# Nanobody substitutions at the interface with a DUF4440 protein

The target is a DUF4440 domain-containing protein from Actinomycetes.

Target sequence: MKDAWDRGDATAYAECFSPDAVYVIFVGTTYIGRRDITECHEALFAKFAKGTTMFLTVLDMRFHGPDTATVLTSGDAAKRAPRPGRGKVQTYTFHRGTDGWTCVSFQNTKRNVLMERTSFLFDRRFRPILQRAI

Starting nanobody, numbered sequentially along the chain: DVQLVESGGGLVQAGGSLRLSCAASGFTFSDILMYWGRQAPGKGREWVSGIDPSGSNPAYASSVKGRFTISRDNAKNTLYLQMNNLKPEDTALYYCARFVFDGSPAHDYWGQGTQVTVSS

The two are predicted to dock like this:
């Protein structure tokens, strides 16, 4: 996945996803299936993502039964590593079929640090439990 | 080199208990989603139980829920499976595995396994 991104190989990148995968980018555009994912990344790698590296940190992983796993990541595609708290957050849903694991659903969200901080000041219950001081 | 080495299998009577261990090396164990699988003679592989990196979110196949308990000790790089109230149908080669998501395409990586045989 990262290796295909870093070399700009849209076909190899899309092969990490199931044939009918749901792929949502940070502005809300939804792509369905490998053809859509391939074509949008061909366009992206031709100009806007050229020379970028995928910076990825795994924050959480879970099984939901025998053939389903979810992965939460932080990171971005950039020329330099993103500043802490400035990147994007991703969810991946993986399904294990007869040919191994593929991503069946992907969601990317751009962090709005100012809005997040403001919401935490407004009400402490907006602060995630794992971020609360004891 | 990545290694997963299972131990604790053996012969046990129905209703008995065993505790399996999986010693992990060659990777950062505390970052990895781990699971147990089994393969009975003449059958395909079956996912038995998995656990998240923190050890807080175990999952079980319906056939073992309530009888088996998965756990991990990240300080010892070890995965465990406590198997209680064993039945003859639990007879299989038990292997530990890791789900890999590190920049390569998502995949599994398996140990060699430990034999569990439950006599009636």
């Amino acid at each position: 996945m990262k290796d295909a991104w870093d070399r700009g190989d849209a076909t190899a990148y899309a092969e990490c996803f199931s044939p009918d995968a749901v792929y949502v980018i940070f502005v809300g555009t939804t792509y369905i299936g490998r053809r859509d994912i391939t074509e949008c990344h061909e366009a992206l790698f031709a100009k806007f993502a050229k020379g970028t590296t995928m910076f990825l940190t795994v924050l959480d992983m879970r099984f939901h039964g025998p053939d389903t796993a979810t992965v939460l990541t932080s990171g971005d595609a950039a020329k330099r590593a993103p500043r802490p708290g400035r990147g994007k957050v991703q969810t991946y849903t993986f399904h294990r079929g007869t040919d191994g694991w593929t991503c069946v659903s992907f969601q990317n969200t751009k962090r709005n640090v100012l809005m997040e901080r403001t919401s935490f000041l407004f009400d402490r219950r907006f602060r995630p439990i794992l971020q609360r001081a004891i | 080199d990545v290694q997963l080495v299972e131990s604790g299998g053996g012969l046990v009577q129905a209703g008995g208990s065993l505790r399996l261990s999986c010693a992990a090396s060659g990777f950062t164990f505390s970052d990895i989603l781990m699971y147990w699988g089994r393969q009975a003679p003449g059958k395909g592989r079956e996912w038995v139980s998995g656990i998240d990196p923190s050890g807080s979110n175990p999952a079980y196949a319906s056939s073992v829920k309530g009888r088996f308990t998965i756990s991990r000790d990240n300080a010892k790089n070890t995965l465990y499976l406590q198997m209680n109230n064993l039945k003859p149908e639990d007879t299989a080669l038990y292997y530990c595995a890791r789900f890999v998501f590190d920049g390569s395409p998502a995949h599994d990586y398996w140990g060699q396994g430990t034999q569990v045989t439950v006599s009636s």

All structures and outcomes described here are computed predictions, and none has been checked by experiment.

1. The first mutant combines G50R and G103W. The binder's G50, in CDR2, grazes target F63, while G103, in CDR3, forms backbone hydrogen bonds with target M1 and K2. The prediction suggests poorer binding than for the starting design, which remains the running best. The mutant cannot be placed reliably. Either large side chain might crowd the interface, but their effects cannot be separated.

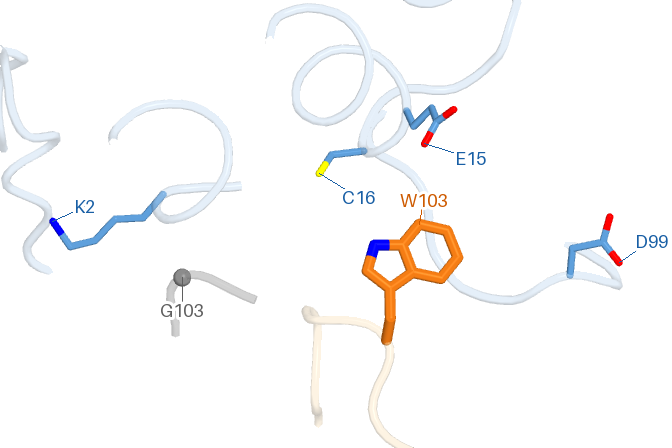
G103W overlaid on the earlier pose near target K2, E15, C16 and D99, with the old side chain gray, the new one orange and target residues blue. These views use one predicted model apiece and draw its polar contacts as dashes; the text counts only contacts that most of the models share.

2. G103A alone adds a methyl group where the binder's backbone pairs with target M1 and K2. The binder is expected to lose affinity relative to the running best. No dependable pose emerges, but the cost of so small an addition suggests that the loop needs glycine's compactness or backbone freedom.

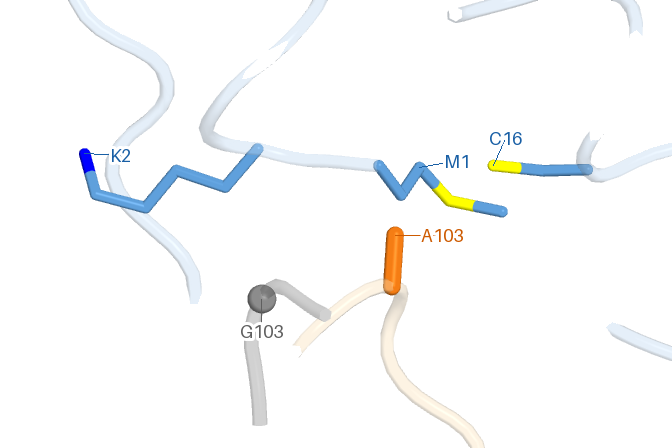
G103A overlaid on the earlier pose near target M1, K2 and C16.

3. F101G and S104D both alter CDR3, where F101 rests against target V58, V71, Y92 and F94, and S104 brushes target M1. Predicted binding drops. The mutant's placement is uncertain. Removing an aromatic ring from a hydrophobic patch is a plausible cause, although the new charge may contribute.

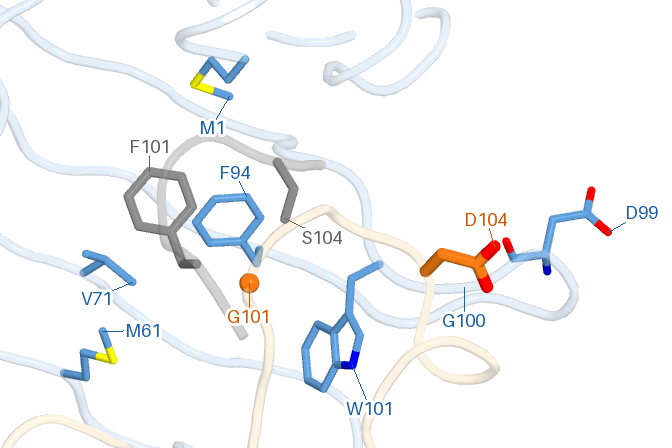
F101G and S104D overlaid on the earlier pose near target M1, M61, V71, F94 and W101.

4. D52S replaces a CDR2 aspartate that lies near the similarly charged target D60. Modelled binding is greatly enhanced, and this mutant becomes the running best. The binder's S52 and S104 hydrogen-bond to the backbones of target M61 and M1, respectively, and its F101 reaches target T73. Relief of charge repulsion by a small, neutral residue probably explains the gain.

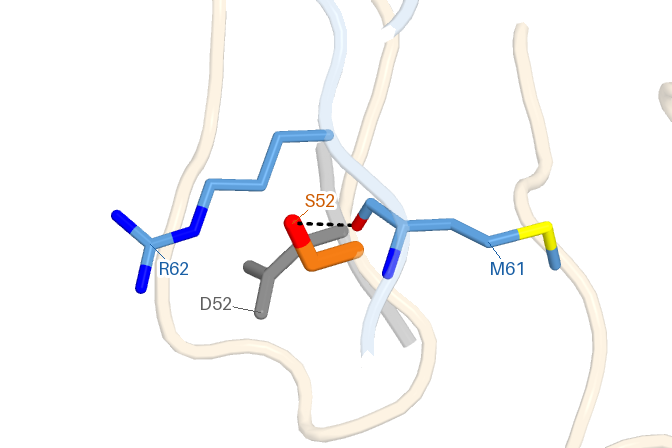
D52S beside target M61 and R62.

5. A106Y enlarges a CDR3 alanine that sits against target F94. The substitution sharply weakens predicted binding. No bound arrangement is well supported, but a tyrosine ring may simply be too large for the space that the methyl group occupies.

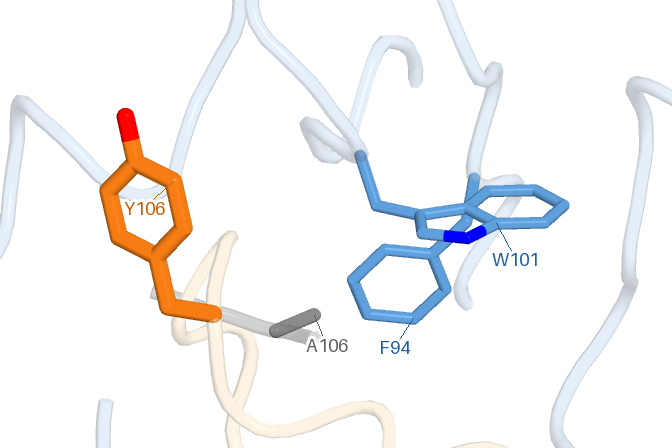
A106Y overlaid on the earlier pose near target F94 and W101.

6. P105E and H107D add acids to CDR3, where P105 lightly contacts target C16 and W101, and H107 skims that same tryptophan. Modelling suggests much poorer binding. The binder's E105 only grazes target M1, and its D107 target W101. CDR3 gains backbone hydrogen bonds to target M1 and K2 and packing against target W101, but the binder's F101 loses target V58 and T73, and its S52 loses the hydrogen bond. Added negative charge may suit this largely nonpolar surface poorly.

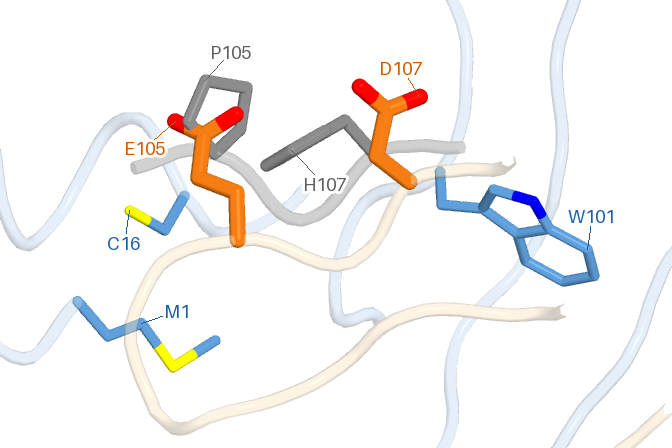
P105E and H107D with target M1, C16 and W101.

7. D108W replaces the CDR3 aspartate that forms a salt bridge with target R96 and both hydrogen-bonds to and lies against target W101. The binder is expected to show a large loss in affinity. Its pose is unresolved, but tryptophan cannot make the salt bridge, and its bulk probably compounds the loss.

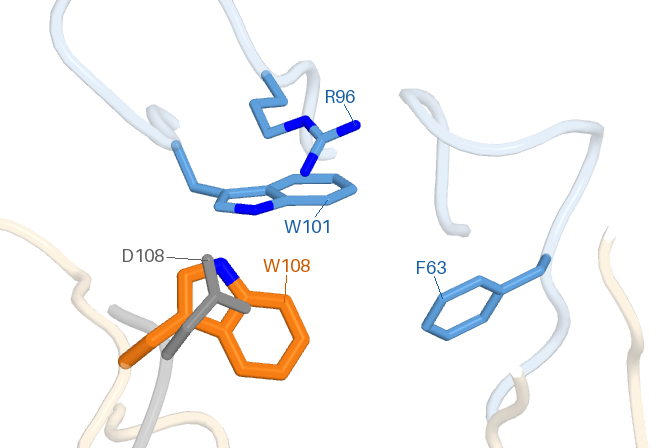
D108W with target F63, R96 and W101.

8. L33V and M34I change CDR1, where L33 nestles against target M61, R62 and F63, and M34 only just reaches the last of these. Computed binding falls steeply, and no trustworthy pose is found. Valine may be too short to replace leucine here, or M34I may disturb the loop's support.

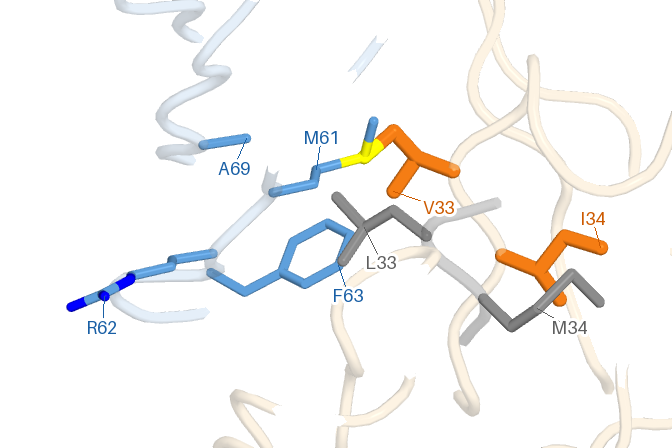
L33V and M34I with target M61, R62, F63 and A69.

9. F101V shortens the CDR3 side chain that, in the running best, contacts target L56, V58, V71, T73, Y92 and F94. Predicted binding is greatly diminished, and the new contacts cannot be assigned with confidence. Since valine is also nonpolar, the patch appears to require the size and shape of the ring.

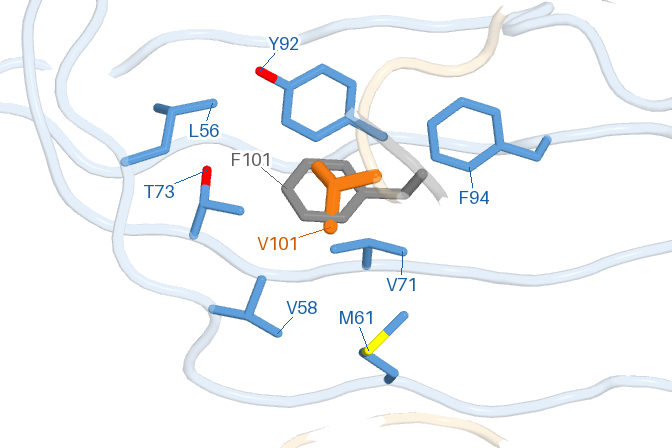
F101V among target L56, V58, V71, T73, Y92 and F94.

10. S104P and S105's counterpart change, P105S, shift a proline one place along CDR3. Beforehand, S104 hydrogen-bonds to the backbone of target M1, and P105 makes slight contact with target C16 and W101. The pair improves predicted binding and joins D52S in the running best. The binder's P104 now packs against target Y13, C16, F17 and Y92, and its S105 against target M1 and C16. This packing seems to outweigh the hydrogen bonds lost from binder S52 to target M61 and from binder G103 to target M1, though neither substitution can be credited alone.

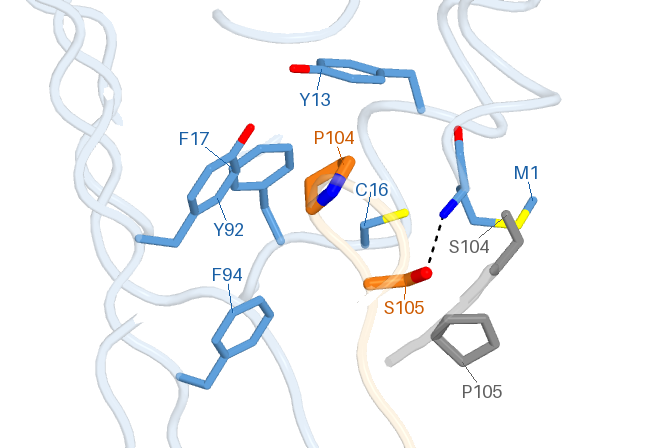
S104P and P105S, with the old binder overlaid on the new pose, near target M1, Y13, C16, F17 and Y92.

11. F101I and S105D alter the binder's ring against target V58, V71, T73, Y92 and F94 and its serine against target M1 and C16. The calculation suggests far poorer binding. Isoleucine picks up target M61 but loses T73 and Y92, aspartate keeps the serine's partners, and binder D102 gains packing and a hydrogen bond with target K2. Loss of the ring is a likely cause, given F101V, but the acid may share responsibility.

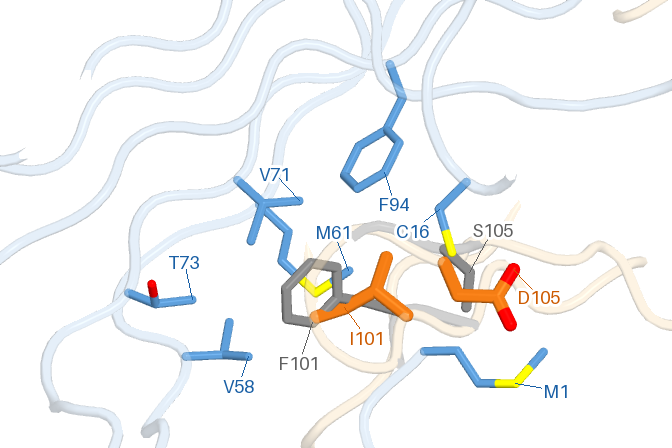
F101I and S105D with target M1, C16, V58, M61, V71, T73 and F94.

12. P104I and A106I replace the binder's proline against target Y13, C16, F17 and Y92 and its alanine against target F94 and W101. A large loss in affinity is expected. The binder's I104 reaches only target M1 and C16, while its I106 retains the alanine's partners. Binder F99 and S105 lose target M61 and M1, respectively. Lost aromatic contacts, crowding at position 106, or both could be responsible.

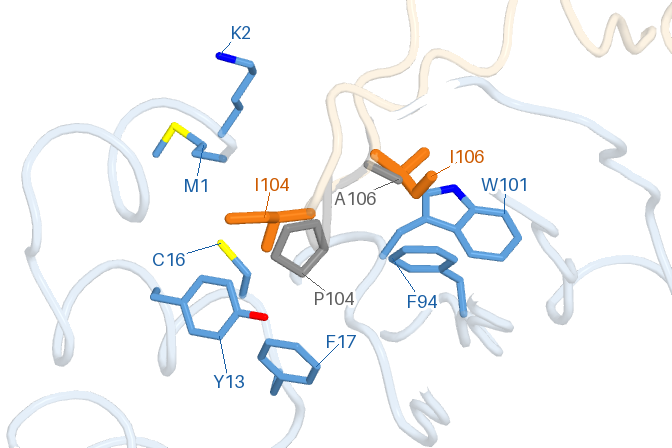
P104I and A106I with target M1, Y13, C16, F17, F94 and W101.

13. D31N changes a CDR1 residue at the fringe of target M61, and S105M changes the CDR3 serine against target M1 and C16. Predicted binding stays about level, and neither substitution is kept. The binder's N31 remains peripheral, while its M105 packs against target M1 alone. Both positions seem to tolerate these uncharged replacements.

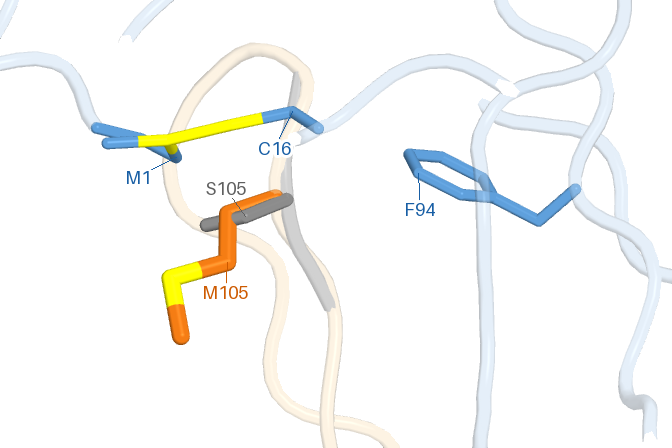
S105M with target M1, C16 and F94.

14. S52F puts a ring in place of the CDR2 serine, which now only brushes target M61. Modelled binding is severely diminished. The ring lies against target R62, but binder N57 loses its hydrogen bond to that arginine, and binder P53 leaves target M61. The bulk probably displaces these neighbours.

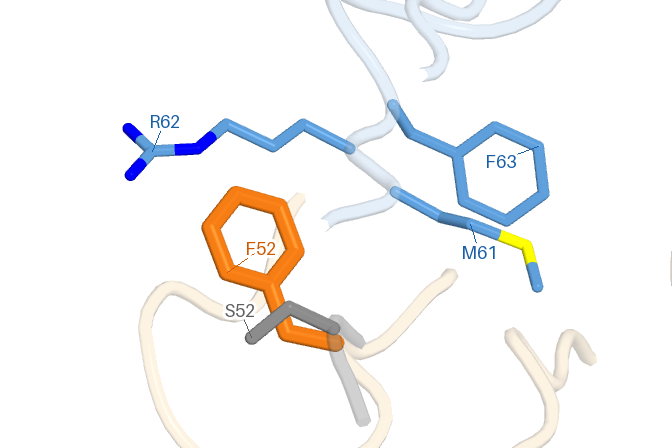
S52F with target M61, R62 and F63.

15. L33Y enlarges the CDR1 leucine that contacts target M61, R62 and F63. It greatly weakens predicted binding. Tyrosine touches the same residues, but the hydrogen bond between binder N57 and target R62 disappears. The longer, more polar side chain may fit poorly beside CDR2.

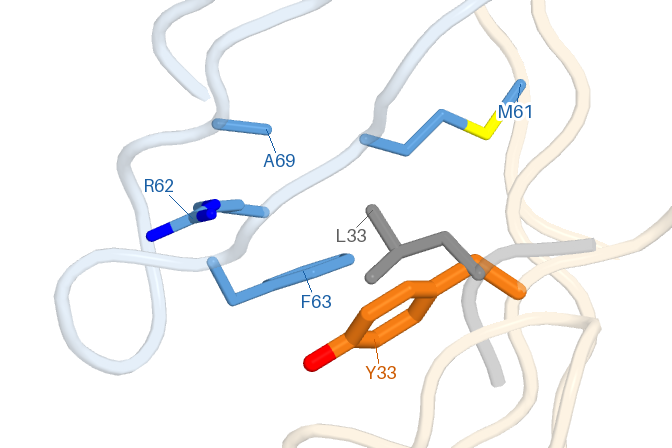
L33Y with target M61, R62, F63 and A69.

16. I32S places a small polar residue at a CDR1 position in marginal contact with target M61. The prediction suggests better binding, and the mutant becomes the running best. Serine is just as marginal at the interface, so the contacts do not explain the gain.

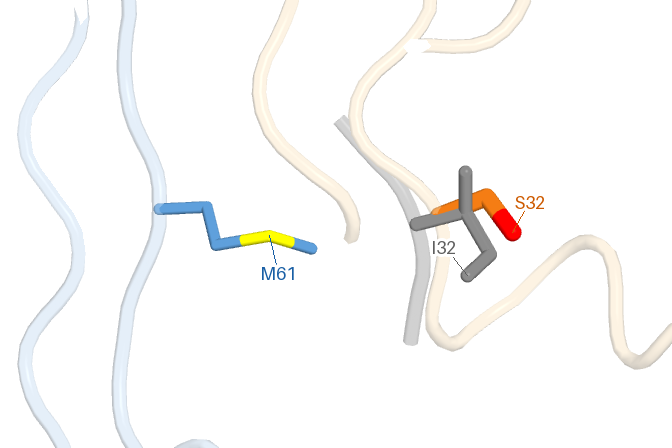
I32S beside target M61.

The best design overall carries I32S, D52S, S104P and P105S, and is predicted to bind far better than the start, with a confidently modelled interface.

Final sequence: DVQLVESGGGLVQAGGSLRLSCAASGFTFSDSLMYWGRQAPGKGREWVSGISPSGSNPAYASSVKGRFTISRDNAKNTLYLQMNNLKPEDTALYYCARFVFDGPSAHDYWGQGTQVTVSS

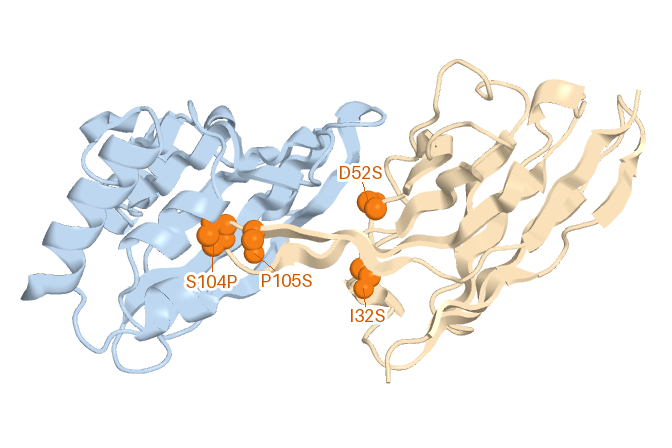
The final complex, with the target pale blue, the binder pale orange and side chains that differ from the start as orange spheres.

The predictions favor a binder that covers the target's hydrophobic strands with aromatic CDR3 residues. The binder's F101 spans target L56, V58, V71, T73, Y92 and F94, and every mutant with a smaller residue there fares worse. Its F99, never varied, covers the adjoining surface. Proline at binder position 104, paired with serine at 105, suits the patch around target Y13, C16 and F17, while aspartate at 108 complements target R96 and W101.

Around target M61 to F63, the predictions favor leucine at binder position 33, a small neutral residue at 52 and, for unclear reasons, serine at 32. The binder's Y35, W47, P53 and N57 add contacts but were not varied. They also favor keeping glycine at binder position 103 and alanine at 106, and avoiding an acid near target D60 or large rings at binder positions 33, 52 and 108. New acids at binder positions 104, 105 and 107 also look unfavorable, although that evidence comes only from paired substitutions.